The target is a thiopeptide-type bacteriocin biosynthesis protein from the Terrabacteria group.

Target sequence: EDAVLSVLGGMPIEAAARRAETSPARLAAAVERYRAAGQTALHQQSAGWHQVYVQFADYPTAARAFRAYLLPALREETVGAWWFLRKYPYWRLRVHPAPGAPAEPVIAHVTQALDSAVSWGVVKDWQPSLYEPESIAFGGLEGLEIAHRLFHADSLGVLAYDQLAAQGVVRLPEATVTSL

Starting binder sequence: SIYDIYFDLFNLLKEFGFNFNFFFSFSDDKFRFYFKDLDGDDEEEFDKKLDDILKRYEDVDDTDELNKAPKEHFKVLVELIKYLFKYYRRRRRR

Folding the sequences together gives this model.
């Protein structure tokens, strides 16, 4: 265990294996087992949500790229909910499979859309990241579930409003509704 | 319109000293909220004013495309507000 933690902290694997009196191959396997178990535990904290950071090639027009390249994948019936936060230079996209849908095919479908968007040059890069929901901030798990439904509706509204405003259909109220 | 009803909701929350940072169509920050302790008279007034807003929400024409998505968003928003208000009252029981 100490040798595994040393490698994760940056010690060259050969030096750590010598210190632990084991082979580099055996130590590398132990490091991978430890890393995989830790990822599993952290994913349970995410309550089935999967997050990716998306860097669009052109941040000011990212909503158009999102609608064209990502939204079709998110409309698949095996995707239960999704939402994003826009935090320059990234959008943080969060996706939850539909009830009963296996997570791996759903996430693969979404990441295939991201890879296609990279190929077309509308997404510069993307990377997975853990989402840490704040259940206490929303009154526990029940409140967090309601909050996630709200976030999904808000992200849909953001994309719909952007599209309708570009077409000249939607009129903003003179008084903007803002957070208190 | 539904946007006027949103405005009324946020003004009601502000009147009673509540902070909600949930209109995040344009937000880049984590969500925040705060419920101020209310006495029984203030709770009754808040509930009455919230009910008045909800009655106006029910009258919004949901066949109009401009109102359909925001009406659903408002529904879930009020559901969260009511849950959190009840949650924080239970934790401070009298």
């Amino acid at each position: 265990e100490d040798a595994v933690l040393s490698v994760l902290g940056g010690m060259p694997i050969e030096a750590a294996a010598r210190r632990a009196e084991t082979s580099p191959a055996r130590l590398a396997a132990a490091v991978e087992r430890y890393r995989a178990a830790g990822q599993t535990a952290l994913h349970q904290q995410s309550a089935g949500w999967h997050q990716v950071y998306v860097q669009f090639a052109d941040y000011p027009t990212a909503a158009r790229a999102f609608r064209a390249y990502l939204l079709p994948a998110l409309r698949e019936e095996t995707v239960g909910a999704w939402w994003f936060l826009r935090k320059y230079p990234y959008w943080r996209l969060r996706v939850h499979p539909a009830p009963g849908a296996p997570a791996e095919p759903v996430i693969a479908h979404v990441t295939q859309a991201l890879d296609s968007a990279v190929s077309w040059g509308v997404v510069k890069d993307w990377q997975p990241s853990l989402y840490e929901p704040e259940s206490i901030a929303f009154g526990g798990l029940e409140g967090l579930e309601i909050a996630h439904r709200l976030f999904h509706a808000d992200s849909l509204g953001v994309l719909a409003y952007d599209q309708l405003a570009a077409q000249g259909v939607v009129r903003l109220p003179e008084a903007t509704v803002t957070s208190l | 319109s539904i946007y006027d009803i949103y405005f009324d909701l946020f003004n009601l929350l502000k009147e009673f000293g509540f902070n909600f940072n949930f209109f995040f169509s344009f937000s880049d920050d984590k969500f925040r909220f705060y419920f101020k302790d209310l006495d029984g008279d203030d709770e009754e007034e808040f509930d009455k004013k919230l009910d008045d807003i909800l009655k106006r929400y029910e009258d919004v024409d949901d066949t109009d495309e401009l109102n359909k998505a925001p009406k659903e968003h408002f529904k879930v928003l009020v559901e969260l507000i009511k849950y959190l208000f009840k949650y924080y009252r239970r934790r401070r029981r009298r």

Every structure and outcome described here is a computational prediction of the interface, and none comes from a laboratory measurement.

## Mutant 1: positions 30 and 31

Two neighbouring binder loop residues change, Lys30 to Met and Phe31 to Tyr, and predicted binding stays about the same. Lys30 has no stable partner, whereas methionine lies against the target's Trp83 and Leu85. Tyrosine leaves the target's Phe138 for Leu150 and Phe151 and hydrogen bonds to Asp154, but the binder's His73 loses its own bond to that aspartate. Gains and losses may cancel, and the starting design remains the running best.

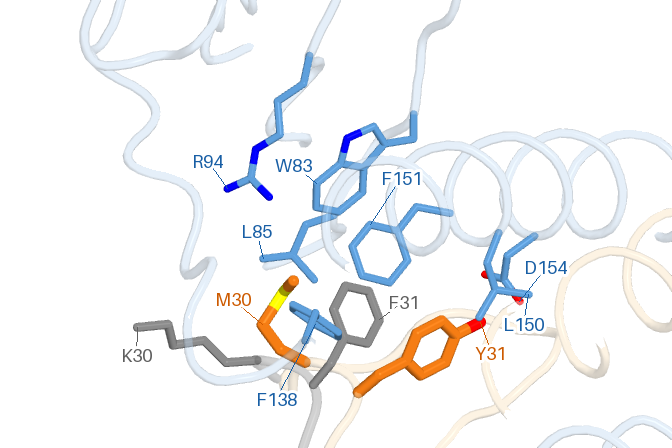
Lys30 to Met and Phe31 to Tyr near the target's Trp83, Leu85, Phe151 and Asp154, with old side chains gray, new ones orange and target residues blue. These views use one predicted model apiece and draw its polar contacts as dashes; the text follows the consensus of the predictions, so the two can differ.

## Mutant 2: positions 26 and 66

Phe26 to Leu in the loop, together with Leu66 to Thr in the binder's third helix, has little predicted effect. Either side chain at position 26 only grazes the target's Arg86. Threonine rests on the target's Leu164, which Leu66 merely brushes, but this brings no overall advantage. Neither mutation is kept.

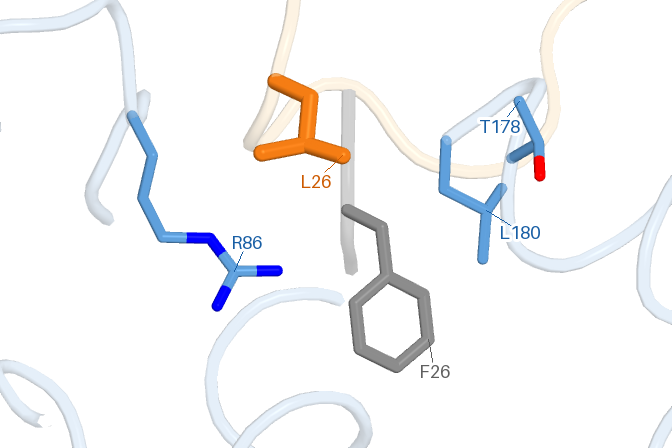
Phe26 to Leu beside the target's Arg86, with the old binder laid onto the new pose.

## Mutant 3: position 30

Lys30 to Asn leaves predicted binding essentially unchanged. Neither side chain holds a lasting contact with the target, so the positive charge here appears dispensable. The running best keeps its lysine.

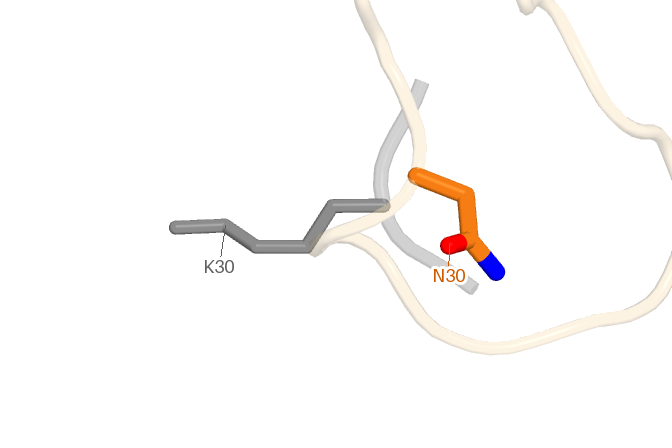
Lys30 to Asn, with the old binder laid onto the new pose and no target residue near enough to draw.

## Mutant 4: positions 28 and 31

For Asp28 to Trp with Phe31 to Tyr, the predicted effect is neutral. Asp28 only skims the target's Arg86 and Lys87, while the broad tryptophan ring covers Trp83, Leu85, Glu134 and Phe151. Tyr31 again trades the target's Phe138 for Leu150 and Phe151, and the binder's Phe33 slips off Ala137. More hydrophobic contact at one position need not improve the whole interface, and the pair is dropped.

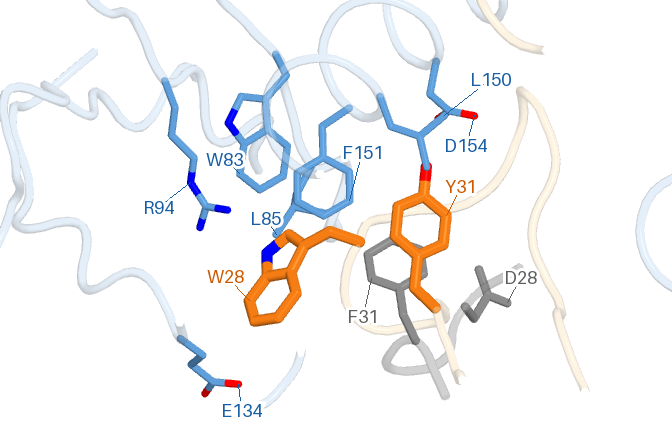
Asp28 to Trp and Phe31 to Tyr near the target's Trp83, Leu85, Leu150 and Phe151, with the old binder laid onto the new pose.

## Mutant 5: positions 79 and 80

Combining Glu79 to Asp and Leu80 to Lys in the third helix makes predicted binding far weaker. In the running best, Glu79 lies against the target's Ile146 and forms a salt bridge with Arg149, while Leu80 sits on Ile146 and Ala147. The mutant cannot be placed on the target with confidence. A shorter acid might struggle to reach the arginine, and lysine brings charge to a nonpolar surface, but this pair cannot separate the two effects.

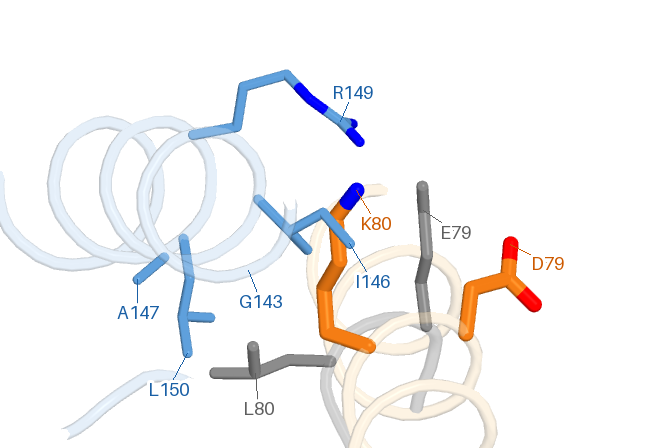
Glu79 to Asp and Leu80 to Lys near the target's Ile146, Ala147 and Arg149, with the mutant laid onto the earlier design's pose.

## Mutant 6: position 80

On its own, Leu80 to Lys has a strongly negative predicted effect. Again no reliable binding arrangement emerges, so this mutation is enough to account for the previous result. The likely reason is that a charged group must shed water to approach the target's Ile146 and Ala147, which offer nothing in compensation. Leu80 stays.

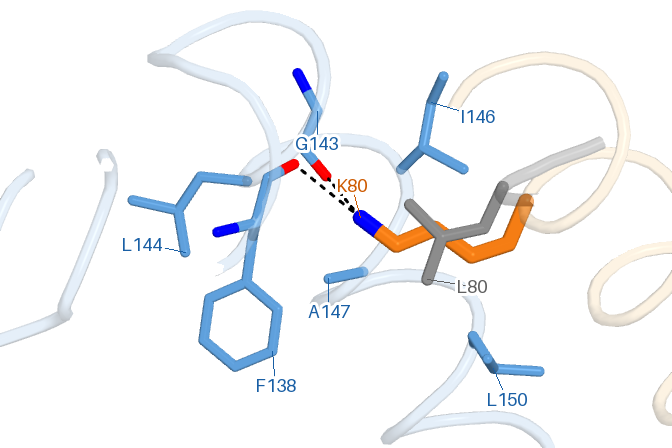
Leu80 to Lys among the target's Phe138, Ile146, Ala147 and Leu150.

## Mutant 7: positions 79 and 83

With Glu79 to Gln and Tyr83 to Arg, predicted binding is much weaker. The binder's Tyr83 normally lies across the target's Gly139, Glu142, Gly143 and Ile146 and hydrogen bonds to the backbone of Gly139. Glycines leave room for a flat ring to approach closely, a fit that flexible, charged arginine may not reproduce. Glutamine also gives up the charge that pairs with the target's Arg149. The mutant's placement is too uncertain to show which loss matters, and both mutations are rejected.

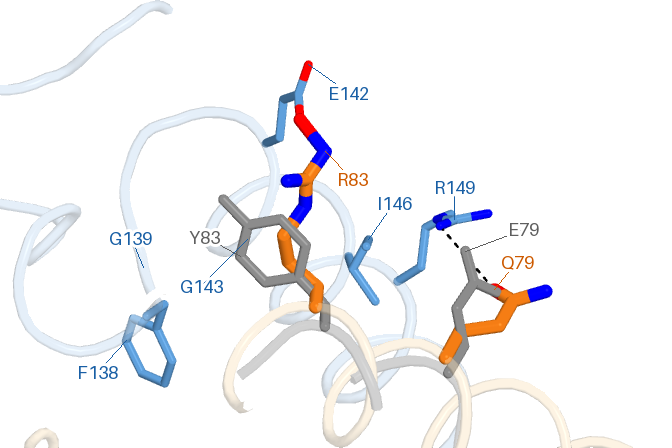
Glu79 to Gln and Tyr83 to Arg beside the target's Gly139, Gly143, Ile146 and Arg149.

## Mutant 8: position 77

Leu77 to Ile, also in the third helix, makes no appreciable difference to predicted binding. Both isomers rest on the target's Leu150, suggesting that this contact tolerates a change in branching. Elsewhere the binder's first helix gains contacts while His73 loses its hydrogen bond to the target's Asp154. The starting design is still the running best.

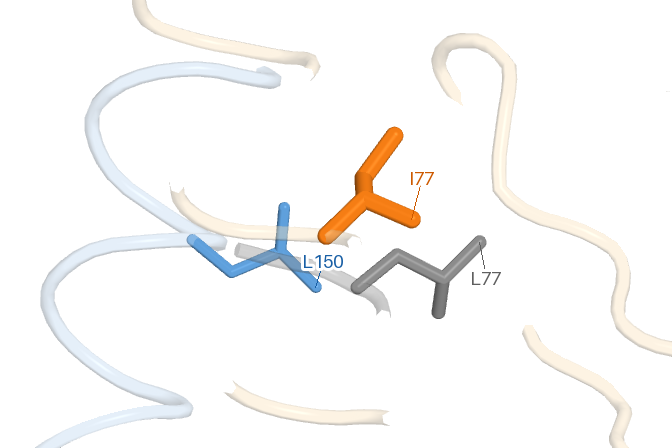
Leu77 to Ile against the target's Leu150.

## Mutant 9: position 73

His73 to Lys has a positive predicted effect. In the third helix, histidine touches the target's Leu150 and Ala153 and hydrogen bonds to Asp154. Lysine still lies along Leu150 but forms a salt bridge with Asp154, and the binder shifts so that its Glu65 meets the target's Leu164. A full positive charge probably suits the aspartate better than a mostly neutral histidine does. Unlike lysine at position 80, this one has an acidic partner. The mutant becomes the running best.

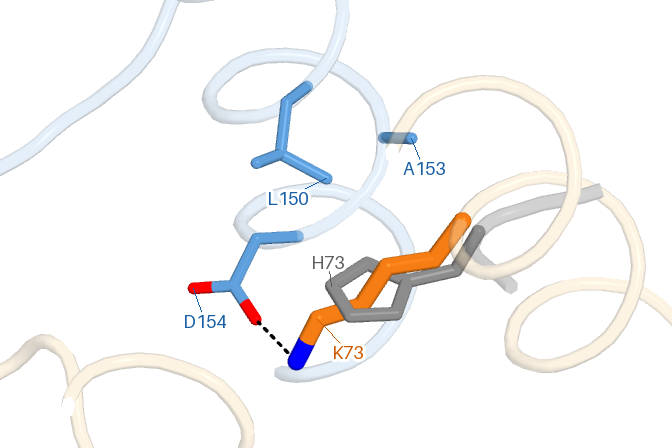
His73 to Lys beside the target's Leu150, Ala153 and Asp154.

## Mutant 10: position 72

Predicted binding holds level when the adjacent helix position changes, Glu72 to Leu. Leucine settles against the target's Ala153, which glutamate hardly reaches, and the binder's Phe26 picks up Phe151. Alanine offers little surface to bury, which may explain the lack of benefit. Glu72 is retained.

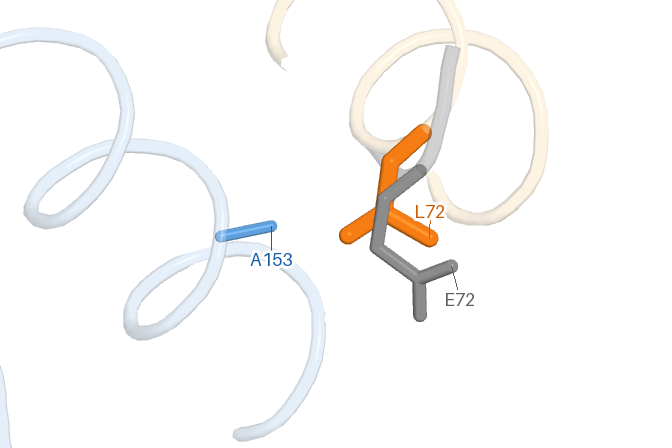
Glu72 to Leu next to the target's Ala153.

## Mutant 11: positions 24 and 65

The predicted effect of Phe24 to Trp in the loop and Glu65 to Leu in the third helix is negligible. Phe24 has no persistent contact in the current pose, and tryptophan only brushes the target's Asp154. Leu65 engages the target's Leu164 less than glutamate does. Added hydrophobicity seems of little use where it finds no surface to cover, and neither mutation carries forward.

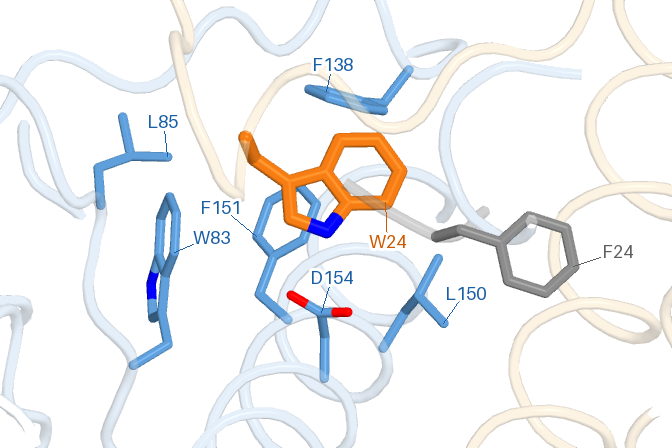
Phe24 to Trp near the target's Leu150, Phe151 and Asp154, with the old binder laid onto the new pose.

## Mutant 12: positions 26 and 28

Phe26 to Asp and Asp28 to Pro together give stronger predicted binding. Both original loop residues make only glancing contact with a target strand. Asp26 now forms a salt bridge with the target's Arg86, and their backbones hydrogen bond to each other. Pro28 nestles against the target's Trp83, Phe151 and Asp154, and as the pose shifts, the binder's Asp29 also reaches Trp83 and Phe151.

Tryptophan at position 28 covers some of the same surface in mutant 4 without benefit, so charge pairing or proline's restraint on the loop may matter more than bulk. Neither mutation is tested alone, and both enter the running best.

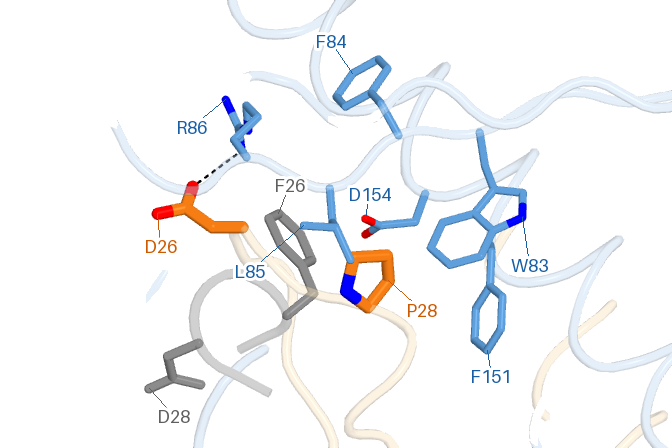
Phe26 to Asp and Asp28 to Pro near the target's Trp83, Arg86 and Phe151, with the old binder laid onto the new pose.

## Mutant 13: positions 22 and 79

Pairing Phe22 to Tyr with Glu79 to Gln leaves predicted binding much as it was. Loop position 22 loses only faint contact with the target's C-terminal residues. Gln79 replaces the salt bridge to the target's Arg149 with a hydrogen bond, which appears sufficient. This points to Tyr83 to Arg as the main problem in mutant 7, although the surrounding design has since changed. The running best is unaltered.

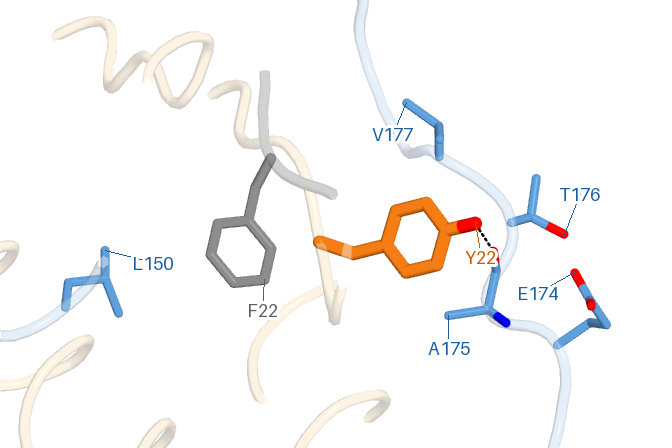
Phe22 to Tyr near the target's Glu174, Ala175, Thr176 and Val177.

## Mutant 14: positions 22 and 24

Two aromatic exchanges in the loop, Phe22 to Trp and Phe24 to Tyr, are neutral in their predicted effect. Trp22 just reaches the target's Val177 and Thr178. Phe24, which in the running best lies on the target's Asp154 and Gly157, gives way to a tyrosine with no regular partner. That contact apparently contributes little at this stage, and both phenylalanines stay.

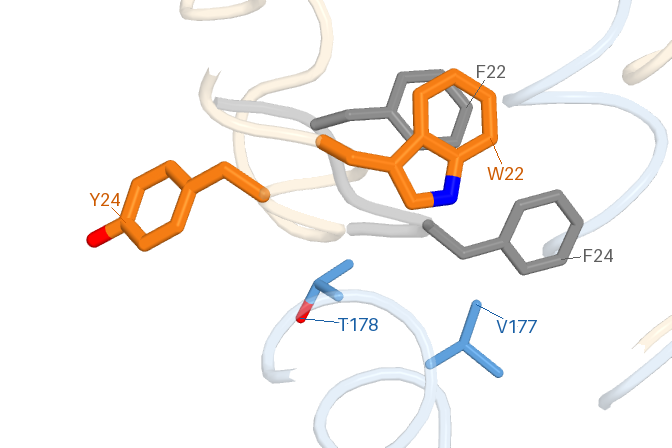
Phe22 to Trp and Phe24 to Tyr with the target's Val177 and Thr178, the old binder laid onto the new pose.

## Mutant 15: positions 27 and 66

Predicted binding is stronger with Ser27 to Gln and Leu66 to Phe. Serine barely reaches the target's Leu85, whereas the longer glutamine lies against Lys87. In the third helix, Leu66 touches the target's Val170, while phenylalanine spreads over Leu164, Val169 and Arg171 and makes a backbone hydrogen bond with Tyr161. The binder's Phe23 and Phe24 also gather on Tyr161, although some contacts near the target's C terminus disappear.

A broad ring plausibly suits this largely nonpolar patch, but the two mutations cannot be credited separately. Both join the running best.

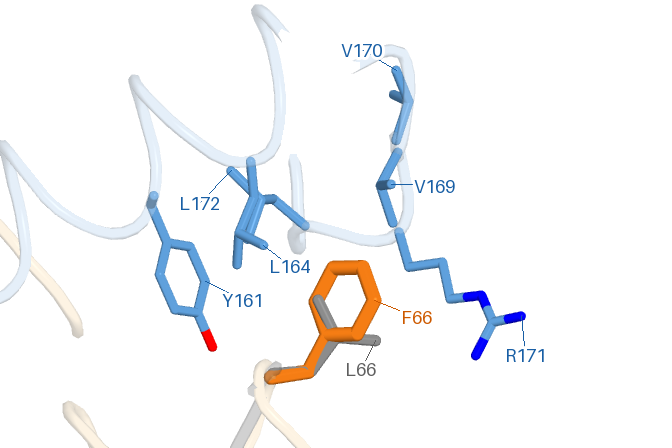
Leu66 to Phe among the target's Tyr161, Leu164, Val169 and Arg171.

## Mutant 16: position 83

The predicted effect of Tyr83 to His is negative. Histidine touches the same target residues as tyrosine, keeps the hydrogen bond to the Gly139 backbone and adds one to Gly143, so the local contacts do not explain the decline. Its smaller, more polar ring may cover the surface less well. Farther away, the binder's Phe23 loses the target's Tyr161 and Pro173. Tyr83 is kept.

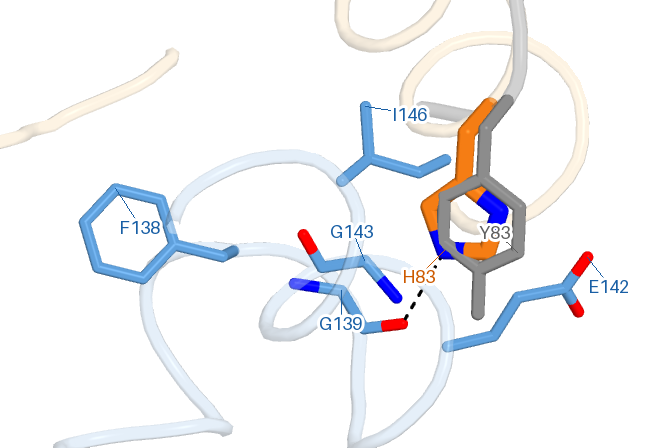
Tyr83 to His over the target's Gly139, Glu142, Gly143 and Ile146.

## Mutant 17: position 25

Ser25 to Pro yields weaker predicted binding. This loop serine makes backbone hydrogen bonds with the target's Arg86 and Asp154, while proline only skirts those residues. The pose shifts, and the binder's Phe23 and Phe24 lose contacts. Proline has no amide hydrogen to donate and restricts backbone geometry, so although it is accommodated at position 28, it probably disrupts the bonding here. Ser25 remains.

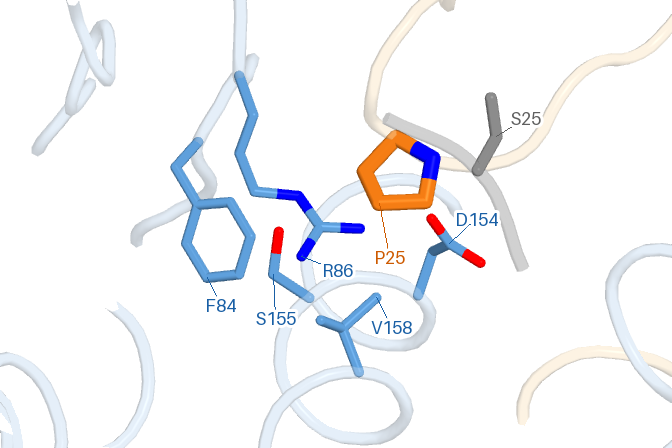
Ser25 to Pro near the target's Phe84, Arg86 and Asp154.

## Mutant 18: positions 81 and 83

Ile81 to Ala combined with Tyr83 to His has a large negative predicted effect. His83 makes the same contacts as in mutant 16, and neither residue at position 81 holds onto the target. Yet the binder shifts, and its Phe23 and Phe24 lose their grip on the target's Pro173, Gly157 and Tyr161. Since the decline exceeds that for histidine alone, Ile81 may support the third helix from within the binder. Neither mutation is adopted.

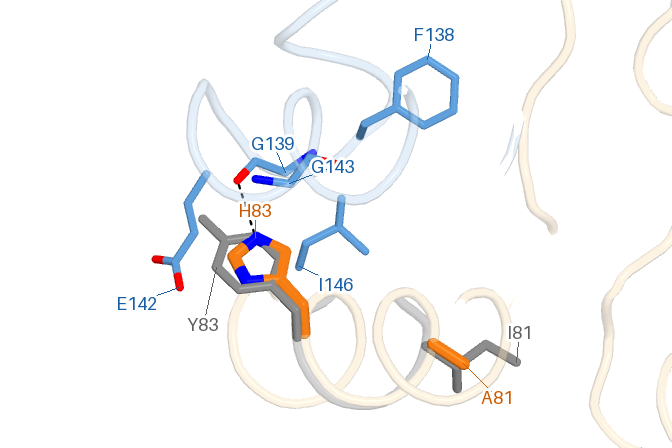
Ile81 to Ala and Tyr83 to His, with the target's Phe138, Gly139, Gly143 and Ile146.

## What the predictions favor

The best design overall is mutant 15, which carries Phe26 to Asp, Ser27 to Gln, Asp28 to Pro, Leu66 to Phe and His73 to Lys. Its interface is modelled with confidence, and its predicted binding is far stronger than that of the starting design.

Final binder sequence: SIYDIYFDLFNLLKEFGFNFNFFFSDQPDKFRFYFKDLDGDDEEEFDKKLDDILKRYEDVDDTDEFNKAPKEKFKVLVELIKYLFKYYRRRRRR

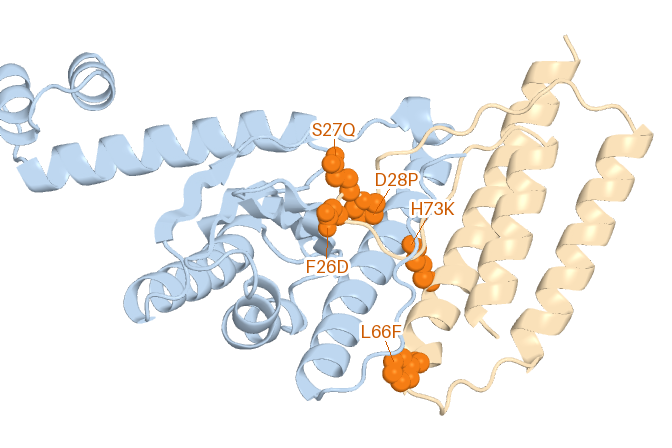
The final complex, with the target pale blue, the binder pale orange and side chains that differ from the start as orange spheres.

The predictions favor a binder helix with a nonpolar face and well-matched polar partners. Binder position 80 suits leucine against the target's Ile146 and Ala147, position 83 suits tyrosine over Gly139 and Gly143, and position 77 takes leucine or isoleucine on Leu150. Lysine at 73 is preferred opposite the target's Asp154, while glutamate or glutamine at 79 can meet Arg149.

In the binder's loop, the predictions favor a backbone free to hydrogen bond at 25, and the combination of aspartate at 26 for the target's Arg86 with proline at 28 against Trp83 and Phe151. Glutamine at 27 and phenylalanine at 66 are likewise favored as a pair, reaching the target's Lys87 and the patch around Leu164.

They argue against lysine at binder position 80, proline at 25, histidine and probably arginine at 83, and probably a small side chain at 81. Larger or more hydrophobic residues at 22, 24, 65 and 72 bring no predicted gain in the mutants tried.